User: What chemical problem does a binder face on this putative tRNA (cytidine(34)-2'-O)-methyltransferase from Prochlorococcus?

Reply: The site combines a hydrophobic helix and neighboring loops with an arginine-rich patch, so the binder, a 71-residue helical miniprotein, must cover greasy surface while accommodating positive charge. All structures and outcomes here are computed, and real binding may differ.

User: The target sequence is MDKKIINKLSIALYEPRIPQNTGNIGRTCLAFDFDLHLILPLGFEINNKRLKRAGLDYWKYINLELHESFAHYSKFINPSRIIGFSKEGGIPLSKIEFQSNDSLLFGREDLGLPSHVKNKCDFMATIPMPGKSNSKNDNGVRSLNLSVACGIASFCSFNCLNHVEH

The starting binder is DDDDDDDEEYERYKRYLEREDALSAILMRAYMEWLRKEEEGEDDEEAEEALERAVREHLRFIKDFFEEEAQ

Predicted complex (target, then binder):
Amino acid sequence: MDKKIINKLSIALYEPRIPQNTGNIGRTCLAFDFDLHLILPLGFEINNKRLKRAGLDYWKYINLELHESFAHYSKFINPSRIIGFSKEGGIPLSKIEFQSNDSLLFGREDLGLPSHVKNKCDFMATIPMPGKSNSKNDNGVRSLNLSVACGIASFCSFNCLNHVEH
Amino acid sequence: DDDDDDDEEYERYKRYLEREDALSAILMRAYMEWLRKEEEGEDDEEAEEALERAVREHLRFIKDFFEEEAQ
Repeated sequence: MDKKIINKLSIALYEPRIPQNTGNIGRTCLAFDFDLHLILPLGFEINNKRLKRAGLDYWKYINLELHESFAHYSKFINPSRIIGFSKEGGIPLSKIEFQSNDSLLFGREDLGLPSHVKNKCDFMATIPMPGKSNSKNDNGVRSLNLSVACGIASFCSFNCLNHVEH
Repeated sequence: DDDDDDDEEYERYKRYLEREDALSAILMRAYMEWLRKEEEGEDDEEAEEALERAVREHLRFIKDFFEEEAQ
């Protein structure tokens, strides 16, 4: 079965805190045939019941790699590009020309990616969101939930790499 | 029987995932439509409002579900 293995990507989560997000992202990875990398430490144990419930019966089918550090992850995926995602700036998702084996790196739910990790990414990306003047009347623009951000990035990158435009 | 609690929790999470999947599909479609028009230079307030609503509903659903579980 000659699938799109050479046209696949990976999602990497830097020190994820919330097992339900990781579980949902795992399901997304399975749906797009992406590898999943988790960079320790996690905010939960890998055998956590909430993680298993969020992944249900699908978690065992995910091509999952655990990395003791960002350096381990970076070396493991070399020469793949590391594209760091942040709301604080970067190349808009829609303008990125994704390549096979690109690794899409997302930060902690609470802290995002630390500066020393961002500096080691090949480049930073951002998910464009509508900028409304009306949003100025509250406590600022709320971030996307991590699993939603990963879903958007996965869909866009998959379509880009597989040339699905219509 | 001895797995009854797990079955009940499994069904609860299954319903969560089905609803989350539905909300995510709506959000994804709205995002792709908004993004396409944004790239074409079109300012479509309807697409923008649909995306913002979908994001808000998805976040509210996730927040409500986990808030209830934490109690």

What happens with D to L at position 21 and L to F at position 51?

Reply: The binder's D21, in helix 1, forms a salt bridge with the target's R27, while L51, in helix 2, rests on the target's P130. Predicted affinity falls, and no reliable pose emerges. Losing the charge pair or crowding the proline could each be responsible.

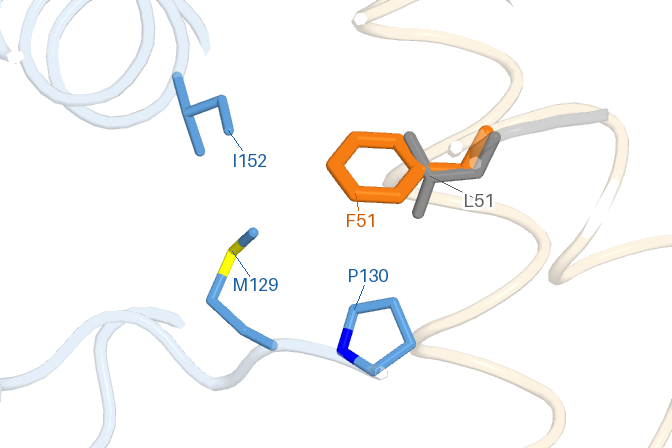
L to F at position 51 near M129, P130 and I152, with old side chains gray, new ones orange and target residues blue. In every panel, a dashed line is a polar contact in that particular model; the description keeps to bonds found in a majority of the models.

User: And E to D at position 49?

Reply: E49, in helix 2, has no lasting target contact. Predicted affinity is essentially unchanged. The shorter acid makes none either, so the starting design stays.

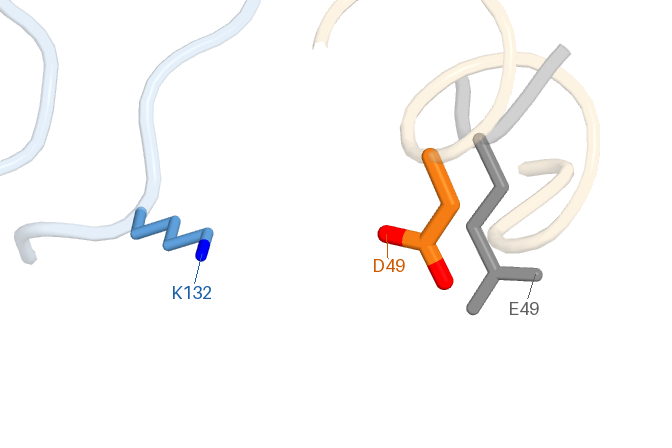
E to D at position 49, with the target's K132.

User: L to F at position 27, with E to R at position 52?

Reply: L27, in helix 1, lies against the target's V148 and I152; E52, in helix 2, grazes P130. The mutant comes out behind in the prediction, with its placement uncertain. The ring may be too bulky, though the charge reversal could also matter.

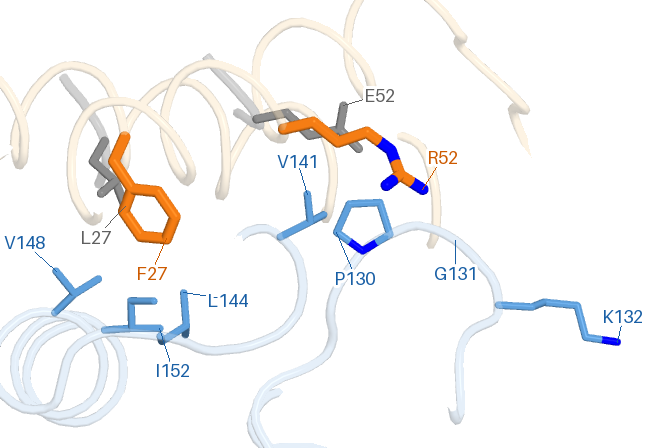
L to F at position 27 and E to R at position 52, near V148, I152 and P130.

User: Y to I at position 10, with L to S at position 27?

Reply: Y10, in helix 1, contacts the target's L56 and hydrogen-bonds to its D57; L27 covers V148 and I152. Predicted affinity is lower, and the model cannot settle on a pose. Isoleucine cannot make that hydrogen bond, and serine probably suits the greasy patch poorly.

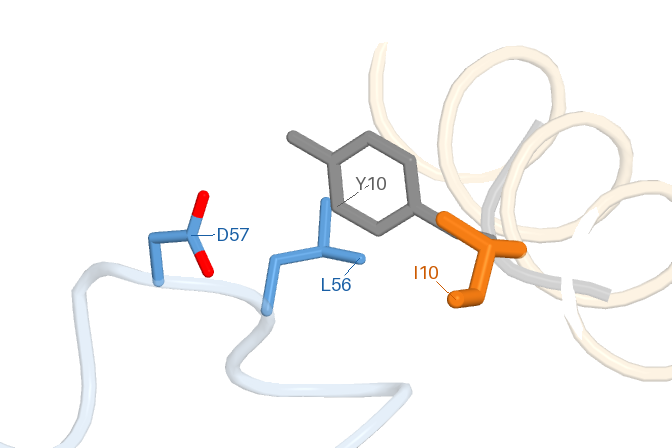
Y to I at position 10, overlaid on the earlier pose near L56 and D57.

User: L to M at position 27, with E to W at position 69?

Reply: Besides replacing that same leucine, this removes helix 2's salt bridge to the target's R50. Predicted affinity falls, again without a dependable pose. Methionine stays hydrophobic, so the lost charge pair is a plausible cause, but the effects are inseparable.

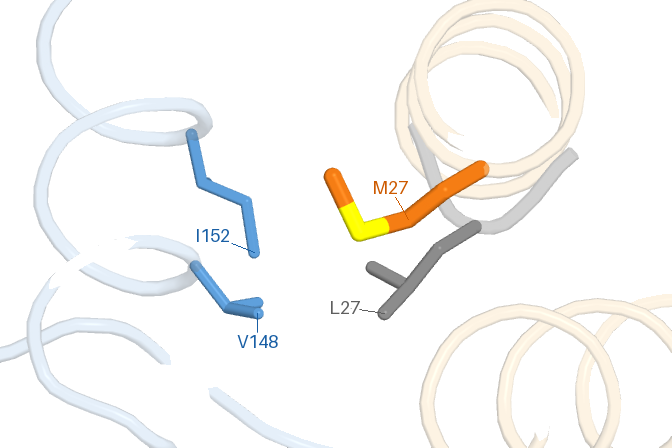
L to M at position 27, near V148 and I152.

User: Y to W at position 31 alone?

Reply: Y31, in helix 1, touches the target's I127, M129 and I152 and hydrogen-bonds to the P128 backbone. Predicted affinity rises, making this the running best. Tryptophan keeps the hydrogen bond, I127 and I152, and trades M129 for L93 and C156. Its larger ring probably fills the hydrophobic pocket better while still supplying a donor.

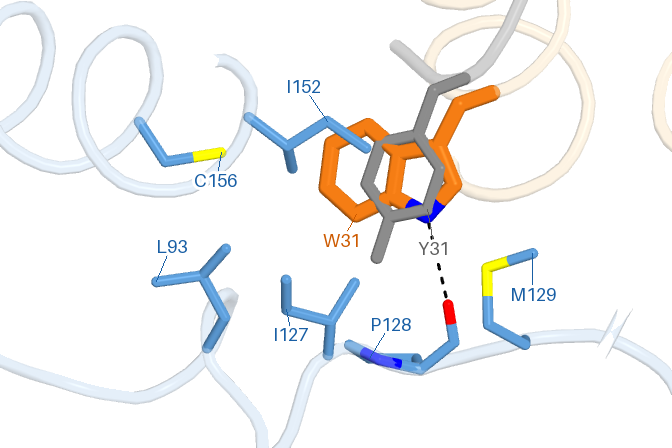
Y to W at position 31, among L93, I127, P128, M129, I152 and C156.

User: E to D at position 48, with L to I at position 51?

Reply: Both helix 2 residues lean on the target's P130, and L51 now also meets M129. Predicted affinity is lower. Isoleucine keeps both contacts, but aspartate hardly reaches P130, and the binder's E52 leaves the target's V141. Looser coverage of the loops may explain it.

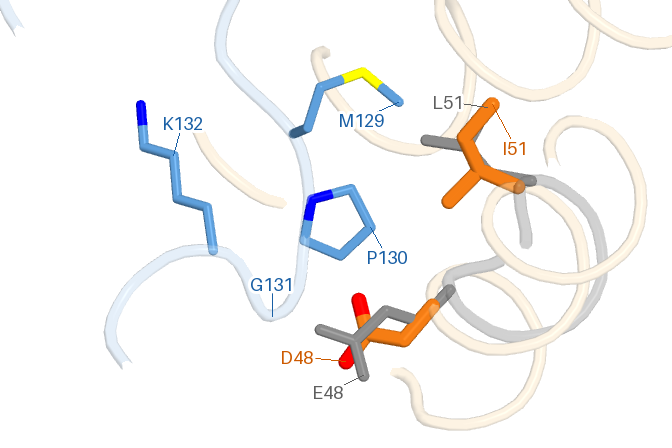
E to D at position 48 and L to I at position 51, beside M129 and P130.

User: K to D at position 14, with M to F at position 32?

Reply: In helix 1, K14 has no stable contact and M32 touches the target's F155. This mutant comes out ahead in the prediction and becomes the running best. D14 pairs with the target's R53, the binder's E9 switches from R53 to R50, and F32 covers F155 and C156. Better charge matching and broader packing could both contribute.

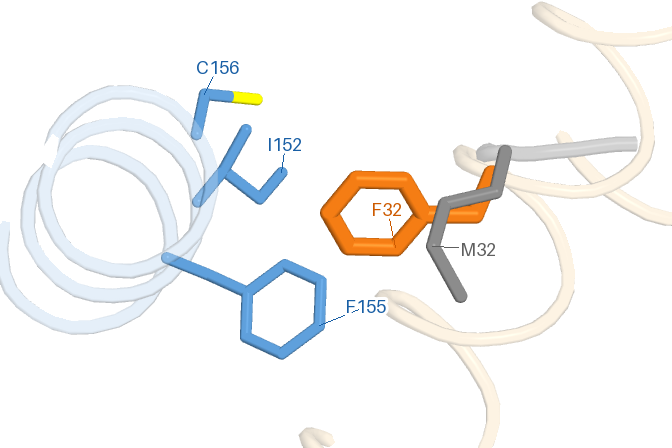
M to F at position 32, near I152, F155 and C156.

User: M to L at position 28, with F to V at position 66?

Reply: M28, in helix 1, sits on the target's G151 and I152; F66, in helix 2, on its I18 and Q20. Predicted affinity falls. Leucine exchanges G151 for F155, while valine only brushes the ring's former partners, perhaps being too short.

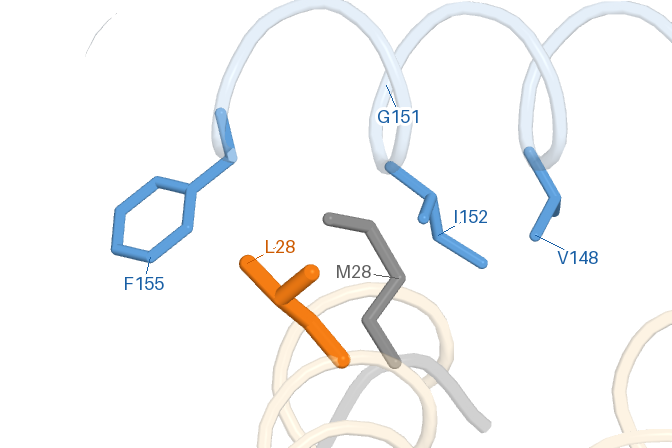
M to L at position 28, near G151, I152 and F155.

User: Y to K at position 13, with W to Y at position 34?

Reply: Both are in helix 1. Y13 lies against the target's Q20, R50 and R53 and hydrogen-bonds to the R50 backbone; W34 spans P128, M129 and P130. Predicted affinity falls steeply, leaving no trustworthy pose. Lysine may be repelled by the arginines, and tyrosine offers the loop less surface.

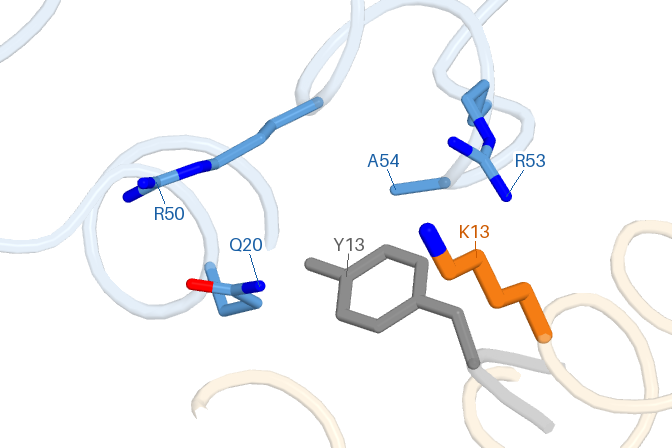
Y to K at position 13, among Q20, R50, R53 and A54.

User: Y to F at position 13, with E to A at position 48?

Reply: This removes the hydroxyl from Y13 and trims E48, which touches P130. Predicted affinity holds about level, so the running best stands. F13 meets the target's R53 and A54, and alanine still reaches P130, though D14 loses its salt bridge. Neither the hydroxyl nor the position 48 charge seems essential.

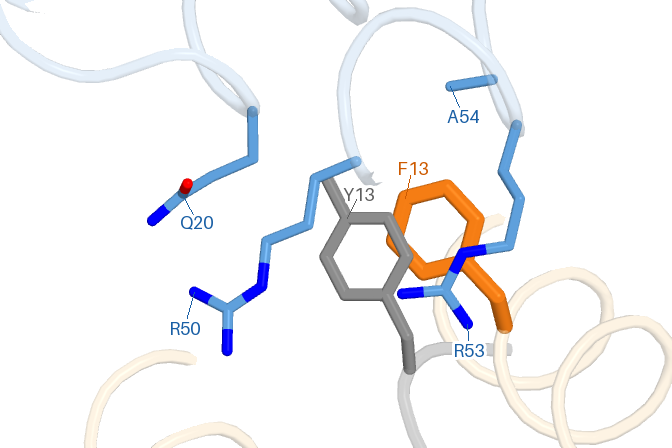
Y to F at position 13, near R50, R53 and A54.

User: E to S at position 20, with W to F at position 34?

Reply: E20, in helix 1, hydrogen-bonds to the target's N24, and W34 covers the P128 to P130 loop. The mutant comes out far behind in the prediction, with no clear pose. Both mutants that shrink W34 fare badly, suggesting the loop needs the large ring, although each carries another mutation.

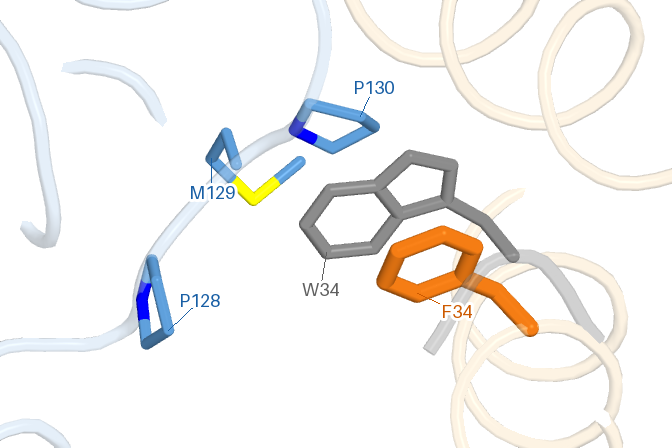
W to F at position 34, beside P128, M129 and P130.

User: S to W at position 24?

Reply: S24, in helix 1, just grazes the target's V148. Predicted affinity is lower. Tryptophan reaches V148 and G151, but the binder shifts, and E9 loses its salt bridge to R50. There is probably too little room for the ring in the previous pose.

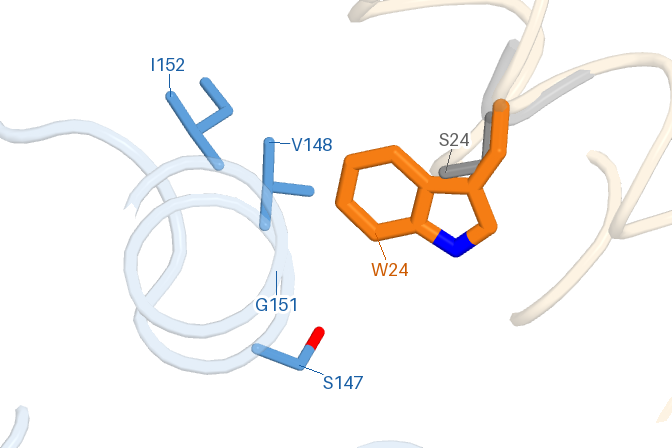
S to W at position 24 near V148 and G151, with the old binder overlaid on the new pose.

User: Y to E at position 10, with Y to F at position 13?

Reply: Y10 now rests on the target's R53, and Y13 on Q20, R50 and R53. Predicted affinity is higher, and both mutations join the running best. F13 stays on both arginines, E10 only skims R53, and E9's salt bridge goes. These contacts don't explain the gain, though extra negative charge may suit this basic patch.

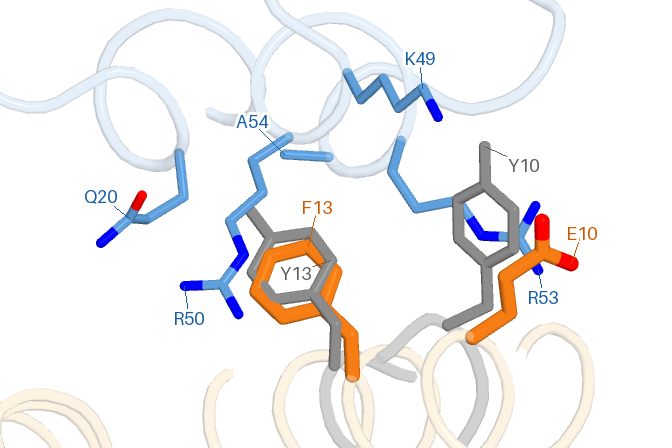
Y to E at position 10 and Y to F at position 13, near K49, R50 and R53.

User: Y to H at position 16, with F to G at position 65?

Reply: Y16, in helix 1, lightly touches the target's Q20, as F65, in helix 2, does R50. Predicted affinity drops sharply. Neither replacement holds a contact, and the binder's D14 and L17 lose R53. Glycine may weaken the helix, or the rings may brace the binder's own fold.

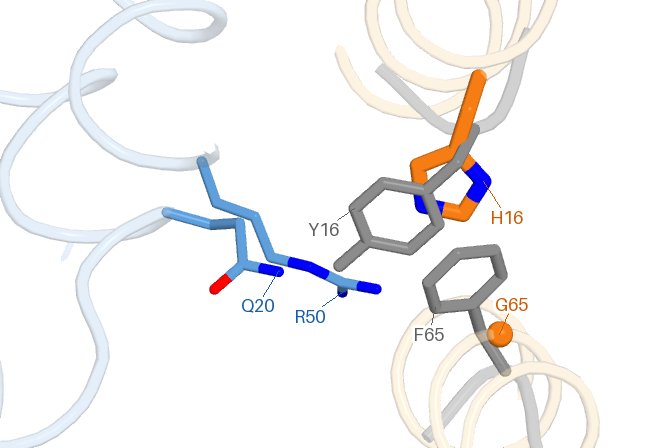
Y to H at position 16 and F to G at position 65, near Q20 and R50.

User: L to H at position 51, with L to A at position 59?

Reply: In helix 2, L51 contacts the target's M129 and P130, and L59 its S143. The mutant comes out behind in the prediction. Histidine keeps both contacts but is more polar, alanine loses touch, and the binder's I62 leaves N145. Weaker hydrophobic packing is a likely reason.

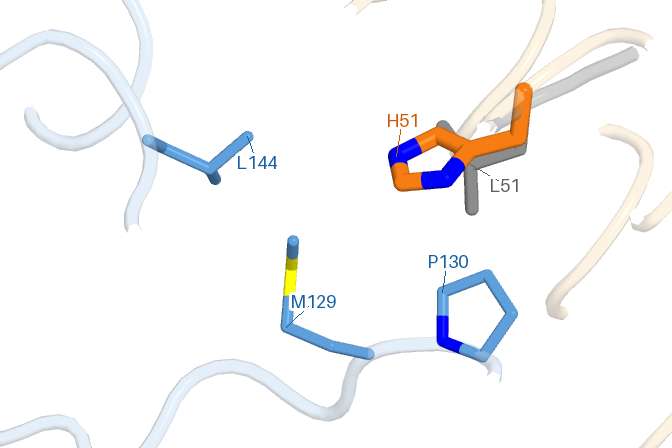
L to H at position 51, near M129, P130 and L144.

User: L to V at position 27, with L to I at position 35?

Reply: In helix 1, L27 touches the target's L144 and V148, and L35 its S94. Predicted affinity rises, giving a new running best. V27 keeps only V148, I35 moves onto P128, and the binder's F32 gains I152. The pair may let the helix seat more snugly, but neither can be credited alone.

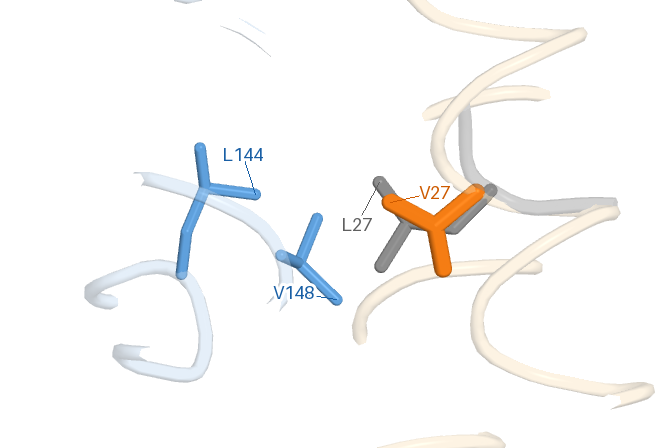
L to V at position 27, near L144 and V148.

User: Which design is best overall?

Reply: That one, with a confidently modelled interface and predicted affinity far above the start: DDDDDDDEEEERFDRYLEREDALSAIVMRAWFEWIRKEEEGEDDEEAEEALERAVREHLRFIKDFFEEEAQ

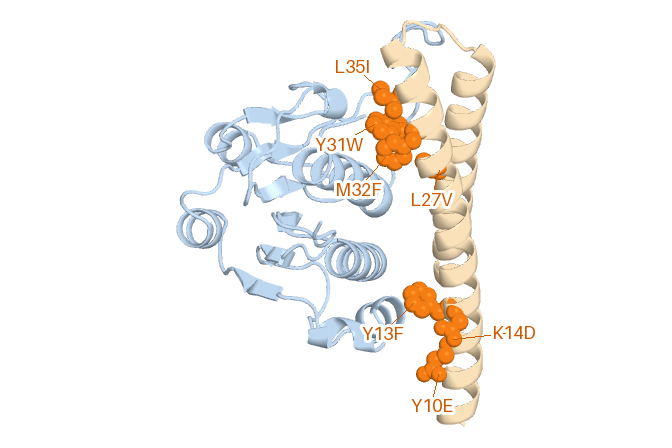
The final complex, with target pale blue, binder pale orange and changed side chains as orange spheres.

User: So what does this target want from a binder?

Reply: The predictions favor a hydrophobic binder face. W31, the only gain traced to a single mutation, fills the pocket by the target's I127, I152 and C156 and hydrogen-bonds to the P128 backbone. Around it, they favor large rings at binder positions 32 and 34 and aliphatic side chains at 27, 28, 35, 51 and 59.

For the target's basic patch, they favor acids: in the final model E10 pairs with K49 and R53, D14 with R53, D21 with R27 and E69 with R50. Aromatic rings at binder positions 13, 65 and 66 lie against R50 or Q20.

They disfavor tryptophan at binder position 24 and, on evidence from paired mutations only, a smaller ring at 34, lysine at 13, glycine at 65 and loss of the acids at 20, 21 or 69.